# Swapping side chains on a minibinder for a Clostridium DUF4912 protein

Our target was a DUF4912 domain-containing protein from Clostridium.

Target sequence: MNSTKSKIVLMVQSARRVYCYFSVSPLFIKEFSDKHGEALWNGSKPVLKVYELHGNEENEIESIFIDTFADNWYIDLNKDAIDILVKLKRLLPDNTYIDVATSNKVTTPRMVESQDTSVYYKDIKE

Starting minibinder: QPPLTREDRIFGAIFRAAHEEFEEASERGGDREEAYELAKARFESLFRENGLRVDPYVLRQFREAFLFPQ

A model of the two together, with the target as the first chain:
Amino acid sequence: MNSTKSKIVLMVQSARRVYCYFSVSPLFIKEFSDKHGEALWNGSKPVLKVYELHGNEENEIESIFIDTFADNWYIDLNKDAIDILVKLKRLLPDNTYIDVATSNKVTTPRMVESQDTSVYYKDIKE
Amino acid sequence: QPPLTREDRIFGAIFRAAHEEFEEASERGGDREEAYELAKARFESLFRENGLRVDPYVLRQFREAFLFPQ
Repeated sequence: MNSTKSKIVLMVQSARRVYCYFSVSPLFIKEFSDKHGEALWNGSKPVLKVYELHGNEENEIESIFIDTFADNWYIDLNKDAIDILVKLKRLLPDNTYIDVATSNKVTTPRMVESQDTSVYYKDIKE
Repeated sequence: QPPLTREDRIFGAIFRAAHEEFEEASERGGDREEAYELAKARFESLFRENGLRVDPYVLRQFREAFLFPQ
């Protein structure tokens, strides 16, 4: 059995958009289900919580309920030039959260520093 | 999820592929800087194959996230 840890990896795409991909470890699911019941896990909902970082403080700025089977997500931000991380959590049927994984920290550029949020594109000529 | 262009989806797929390749190379006992250089080359190659350019800021974040996790 693989002992792979649950993970979420965060990456800046532009000044106001970040990308993450994530997975829940089968071991984590098995341990949770053995302790609390499979039905509790099956009834939970995946959530991405976005935190803005200020020194040692984490301030939640967004909470996103994602598709149940999603393994990646793009997140639009309301401002540029911020330090953030994202946490993958599950909202249980009793309205409590459990922590699944915490991402690396990223710093988004100012719009000017990133040379704006223009989409890079190539003409398709065939 | 916000509306995504084709280019947005390509970005995510390419980053994930490169990051997974880095982790696999590192797990096989490879040198982390060598694994990073391979992953970066793959990232850039896939972008080039799709006619896309990578924001220089993204490349700086790429190196930092791989080699110096917080």

Every structure and outcome here was computed, with predicted complexes judged at their interface, and nothing was measured.

## H to V at position 19

We began with H to V at position 19, in the binder's first helix. Think of it as a large predicted downgrade to binding. Histidine had rested against target V9 and Y21 and hydrogen-bonded to Y21. Valine, shorter and nonpolar, kept only the Y21 packing, and the binder repositioned. The site apparently needed histidine's reach, its polarity, or both.

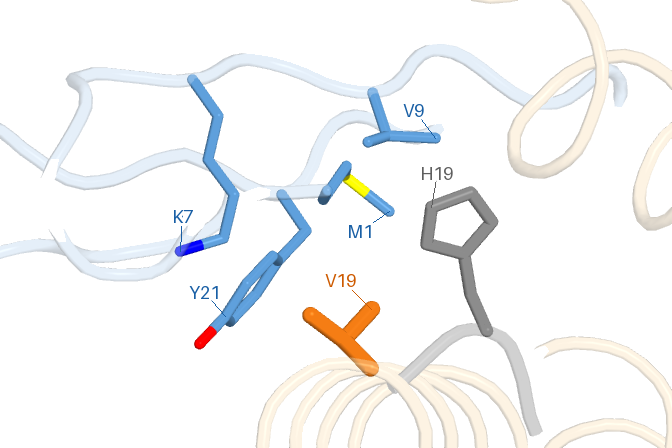
H to V at position 19 near target V9 and Y21, with the old side chain gray, the new one orange and target residues blue. Each close-up shows one of several predicted models, with close polar atoms joined by dashes; the text counts only contacts that most of the models share.

## D to T at position 55

Grafting D to T at position 55 onto the baseline, still our starting design, left its predicted grip about unchanged. This loop aspartate had only grazed the target. Threonine hydrogen-bonded to the target's V119 backbone and met Y120 and Y121, but the binder moved, losing hydrogen bonds from its Q1 and Y57. Gains and losses may have cancelled.

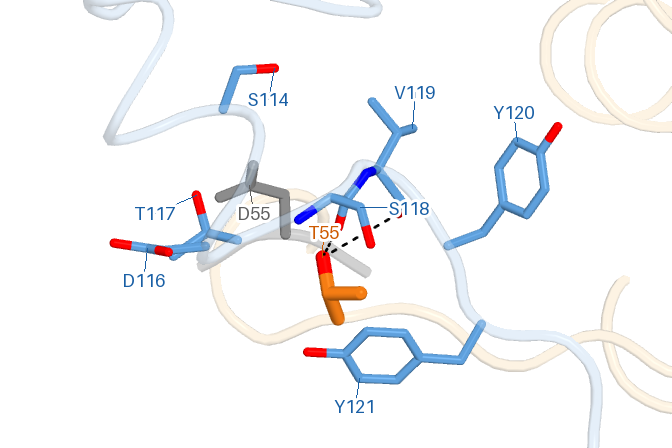
D to T at position 55, beside target V119, Y120 and Y121.

## G to A at position 12, Y to E at 57, Q to T at 61

These swaps together were expected to lower affinity. In helix 1, the glycine backbone had hydrogen-bonded to target Y19 and Y74; alanine merely leaned on Y19, perhaps crowding a close approach. In helix 3, glutamate kept target P109 but lost tyrosine's contacts with T107 and T108, while threonine picked up V12. No single swap could be blamed.

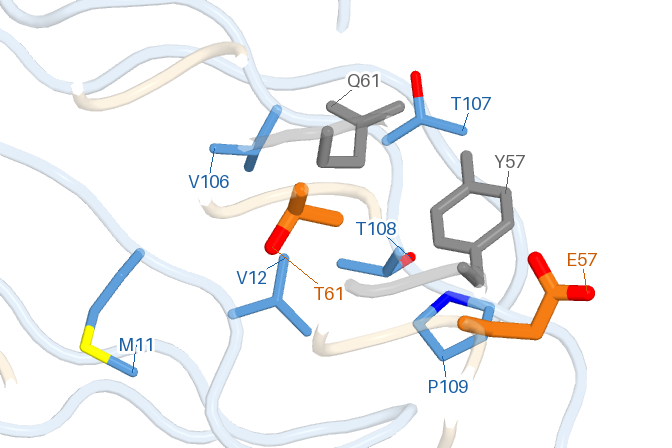
Y to E at position 57 and Q to T at 61, near target V12, T107 and P109.

## F to Y at position 15, R to K at 53

The outcome of this pair was a predicted loss of binding. Phenylalanine, in helix 1, had covered target V9, M11, Y19 and Y21, whereas tyrosine held only M11. Its hydroxyl may have suited that hydrophobic patch poorly. The loop swap at 53 also contributed changes, trading target Y120 for packing and a backbone hydrogen bond with Y121.

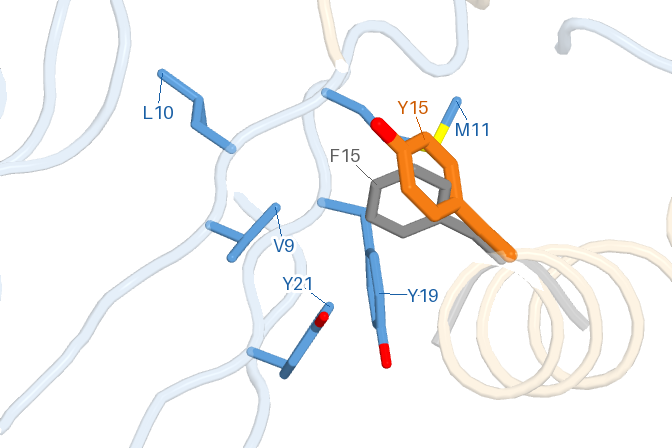
F to Y at position 15, among target V9, M11, Y19 and Y21.

## F to L at position 15, R to H at 53

This mutant was predicted to bind far less avidly than the baseline. Leucine also held only target M11, suggesting that hydrophobicity could not replace the phenyl ring's shape. Histidine at 53 lost target Y120, however, and binder G12 lost its hydrogen bond to target Y19, so the cause was not isolated.

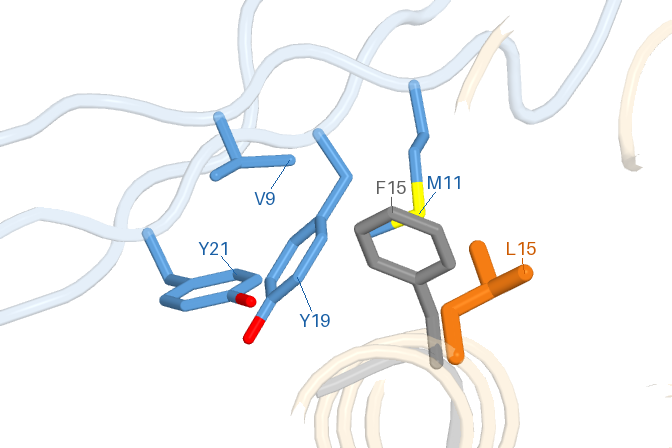
F to L at position 15, facing target V9, M11, Y19 and Y21.

## P to G at position 3, E to L at 23, Y to V at 57

Seemingly, this variant's computed affinity was higher, and it became the baseline. Glycine dropped proline's faint contact with target R17, leucine gave up a salt bridge to K7, and valine kept P109 while releasing T107 and T108. The binder resettled, bringing its Q61 against target V12. These contacts, mostly losses, did not readily explain the gain.

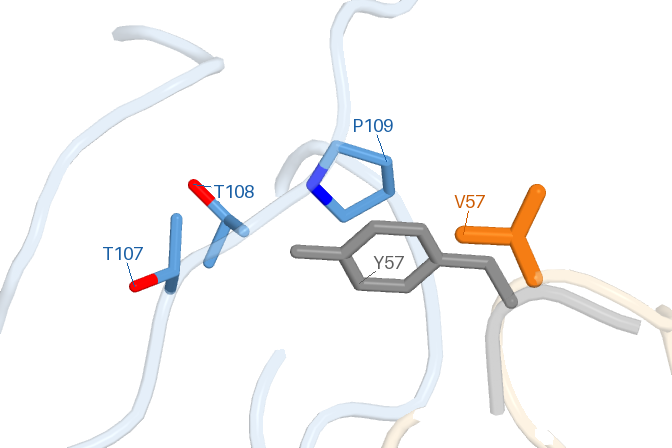
Y to V at position 57, beside target T107, T108 and P109.

## F to R at position 15, L to D at 23, Q to K at 70

Think of this trio as a severe predicted downgrade. The binder could no longer be placed reliably, so we had no new contacts to read. Plausibly, arginine's charge was unwelcome on the hydrophobic patch around target M11. But aspartate also replaced a peripheral leucine, and lysine put a positive charge where glutamine had met target K105.

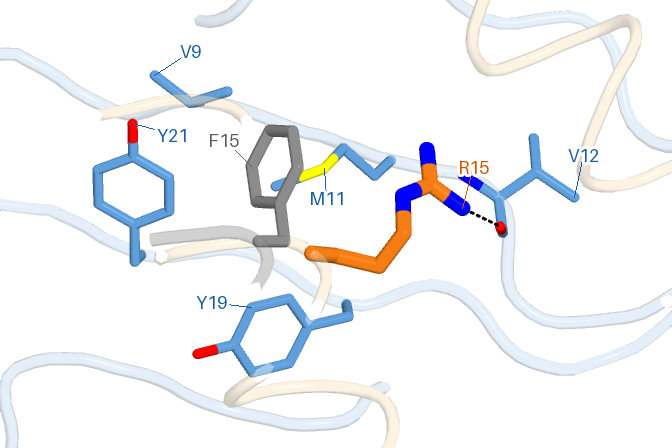
F to R at position 15, with target V9, M11, Y19 and Y21.

## Q to N at position 1, E to Y at 20

Grafting these onto the baseline greatly loosened its modelled grip. The terminal glutamine had lain against target W73 and Y74, hydrogen-bonding to the Y74 backbone, and the helix 1 glutamate had rested on Y21. Neither replacement held a lasting contact. The binder moved, its F15 leaving target Y19 and its H19 leaving V9. Either swap could have been responsible.

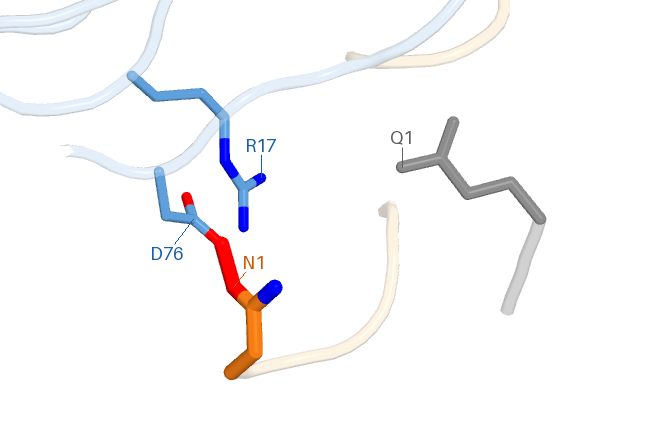
Q to N at position 1 near target R17 and D76, with the old binder overlaid on the new pose.

## E to A at position 27, V to L at 57, Q to N at 70

This combination was expected to leave affinity essentially intact, and the baseline stayed. Alanine abandoned glutamate's hydrogen bonds to the target's M1 and N2 backbone, and asparagine let go of K105. Leucine kept target P109 and added E113. Those lost contacts were probably dispensable, unless leucine compensated.

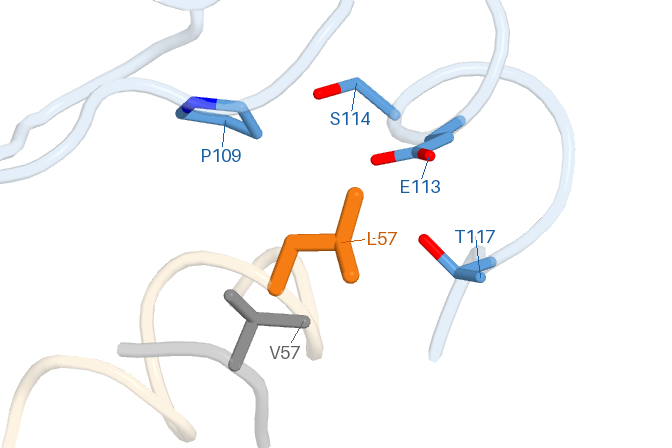
V to L at position 57, near target P109 and E113.

## D to E at position 8

The outcome of D to E at position 8, in helix 1, was a predicted gain in binding, and we carried it forward. Glutamate preserved the salt bridge to target R17 and the backbone hydrogen bond to Y74, but lost the bond to Q13. Next door, the binder's R9 backbone now bonded to target Y74 too. The extra methylene may have let the charges pair while the helix sat more comfortably.

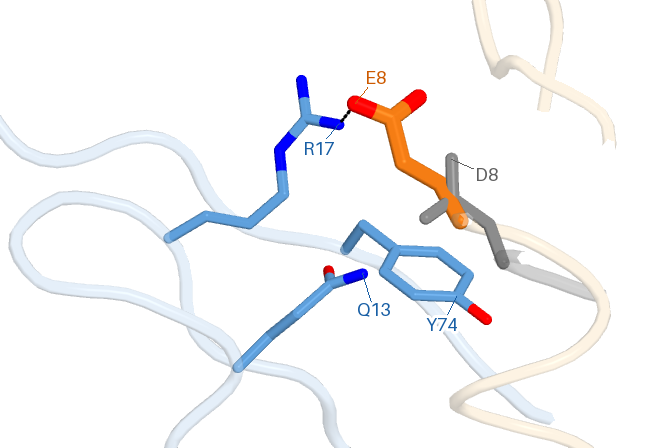
D to E at position 8, with target Q13, R17 and Y74.

## E to R at position 20

The mutant with E to R at position 20 was predicted to bind much less avidly. Arginine only brushed target Y21, where glutamate had nestled. Binder R16 also lost its salt bridge to target D71, and binder R9 its bond to Y74. A positive charge one turn from R16 may have disturbed this face of the helix.

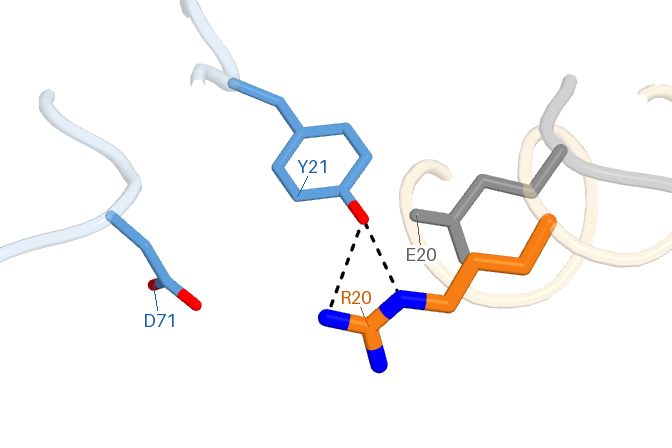
E to R at position 20, near target Y21 and D71.

## E to Y at position 8

With E to Y at position 8, the computed affinity appeared far lower. Tyrosine lay against target R17 and Y74, kept the backbone bond to Y74 and reached the S118 backbone. But the salt bridge vanished and the binder shifted. Since both aspartate and glutamate had paired with R17, negative charge probably mattered here.

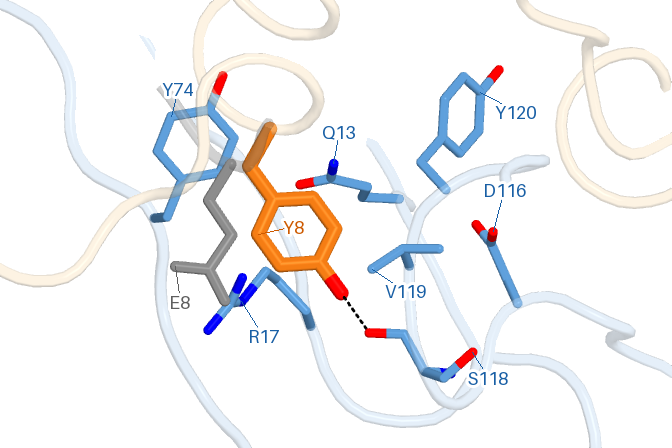
E to Y at position 8, among target R17, Y74 and S118.

## Q to V at position 61, A to V at 65

Think of this pair as a predicted upgrade, which became our baseline. Both sat in helix 3, one turn apart. Position 61 traded a hydrogen bond to the target's T107 backbone for contact with M11 and V12, while position 65 went from skimming M11 to pressing against it. Binder F11 joined them on target M11 and V12, although binder V58 left V12. Together, the valines appeared to fill out a hydrophobic cluster.

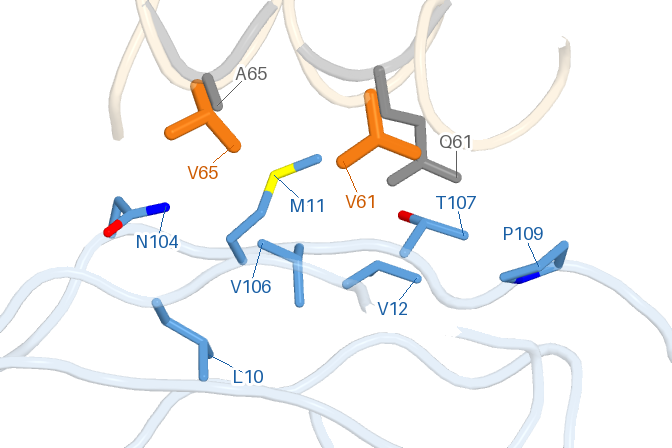
Q to V at position 61 and A to V at 65, around target M11 and V12.

## E to R at position 20, with the valines in place

Grafting E to R at position 20 onto this baseline loosened its predicted grip, though less dramatically than before. Again, firm contact with target Y21 became glancing. This time binder R16 kept its salt bridge, so breaking that bridge could not be the whole explanation.

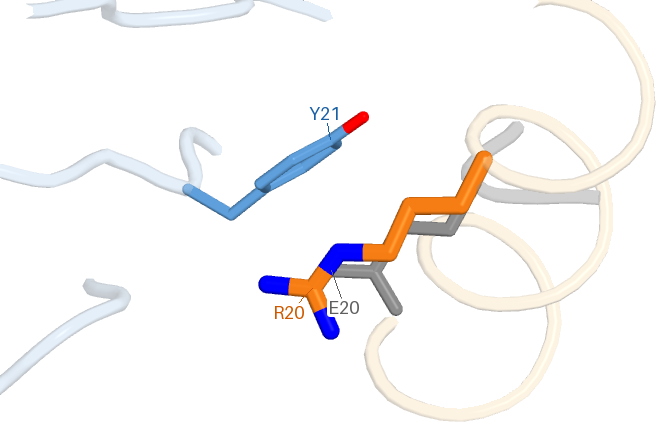
E to R at position 20, beside target Y21.

## E to R at positions 20 and 24, P to L at 69

These swaps were expected to lower affinity sharply. Position 20 lost target Y21 altogether, and position 24 engaged the target with neither side chain. The loop leucine reached target V9, but binder F11 left target V12 and binder G12 lost its bond to Y19. Arginine at 20 was the likeliest suspect, given its showing alone.

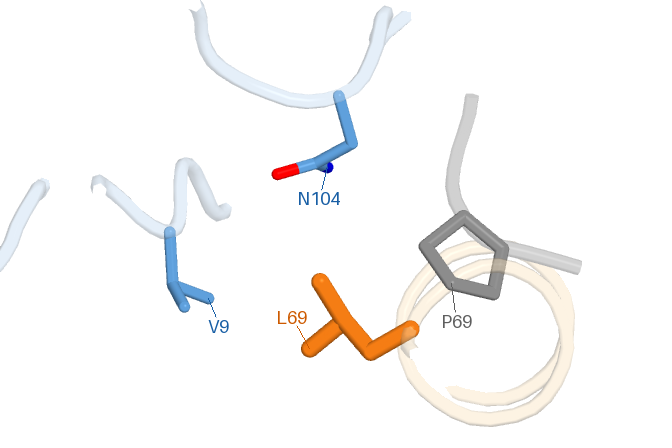
P to L at position 69 near target V9 and N104, with the old binder overlaid on the new pose.

## F to T at position 15, H to V at 19, D to T at 55

The outcome here was a heavy predicted loss of binding. Threonine at 15 kept target M11 and Y19 but lost V9 and Y21, valine again forfeited V9 and the Y21 hydrogen bond, and position 55 stayed disengaged. The binder moved, pulling its F11 off target M11 and V12. Shrinking two neighbouring rings probably hollowed out the interface.

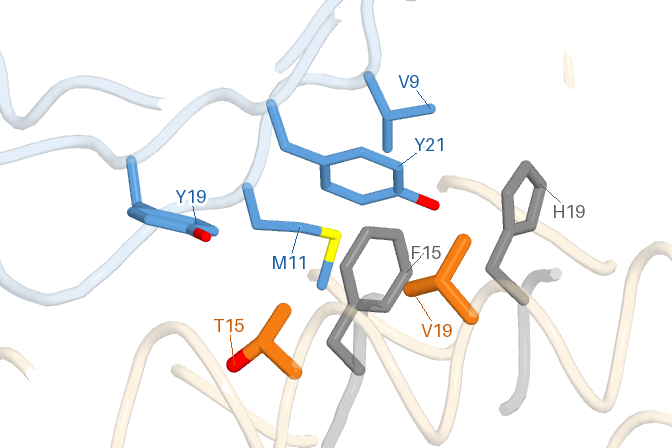
F to T at position 15 and H to V at 19, facing target V9, M11, Y19 and Y21.

## L to T at position 23

The mutant with L to T at position 23 was predicted to bind much as the baseline did, and was not kept. Leucine had only skimmed target K7 and Y21, and threonine made no persistent contact. This helix 1 position evidently had little to lose.

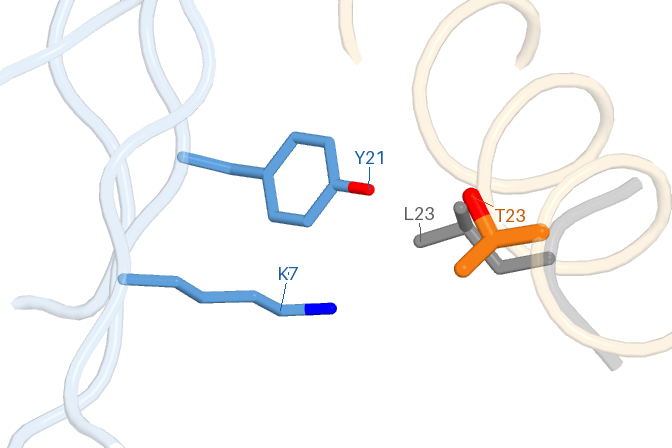
L to T at position 23, near target K7 and Y21.

## H to V at position 19, Q to N at 70

This variant's computed affinity seemed far lower. Valine once more lost target V9 and the Y21 hydrogen bond, and binder E20 slipped off target Y21. Asparagine exchanged target K105 for N104 and a hydrogen bond to the S103 backbone. Position 19 was the probable cause, since that swap had been costly alone.

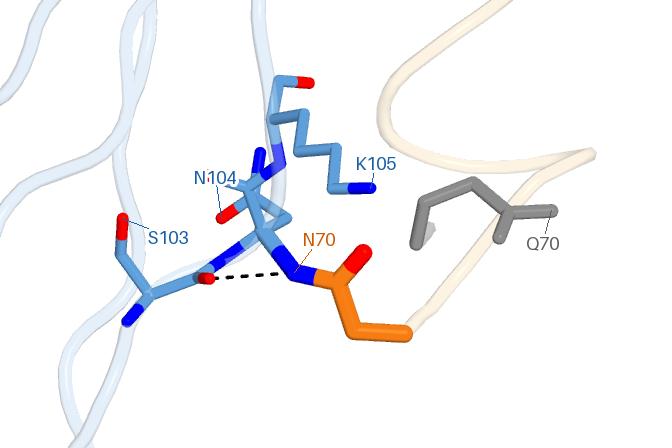
Q to N at position 70, beside target S103, N104 and K105.

## What the predictions favored

The best design combined P to G at position 3, D to E at 8, E to L at 23, Y to V at 57, Q to V at 61 and A to V at 65. Its interface was confidently modelled, and its predicted binding was far better than the start's.

Final sequence: QPGLTREERIFGAIFRAAHEEFLEASERGGDREEAYELAKARFESLFRENGLRVDPVVLRVFREVFLFPQ

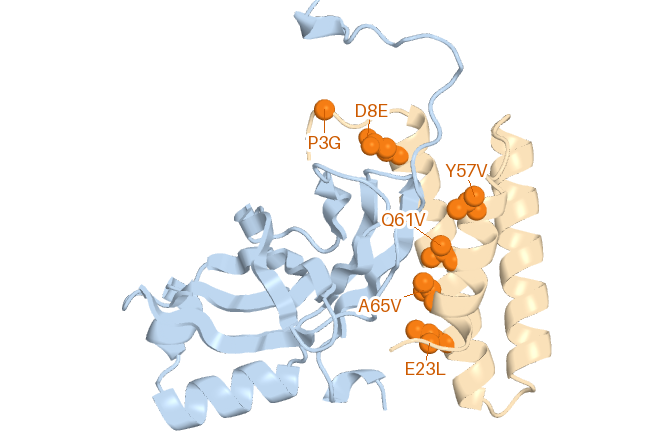
The final complex, with the target pale blue, the binder pale orange and side chains that differ from the start as orange spheres.

So what did this target want? The predictions favored a first helix laid across its strands, with glutamate at 8 to pair with target R17, histidine at 19 to reach V9 and hydrogen-bond to Y21, and glutamate at 20 against Y21. They also favored glycine at 12, close to target Y19 and Y74, and phenylalanine at 15 across the hydrophobic patch, though neither was varied alone. Around target M11 and V12, they favored nonpolar side chains, with valines at 61 and 65 joining binder F11 and F62.

Binder positions 23 and 55 looked tolerant. The swaps to avoid, by these predictions, were tyrosine at 8, valine at 19, arginine at 20 and probably any tested replacement of the phenylalanine at 15.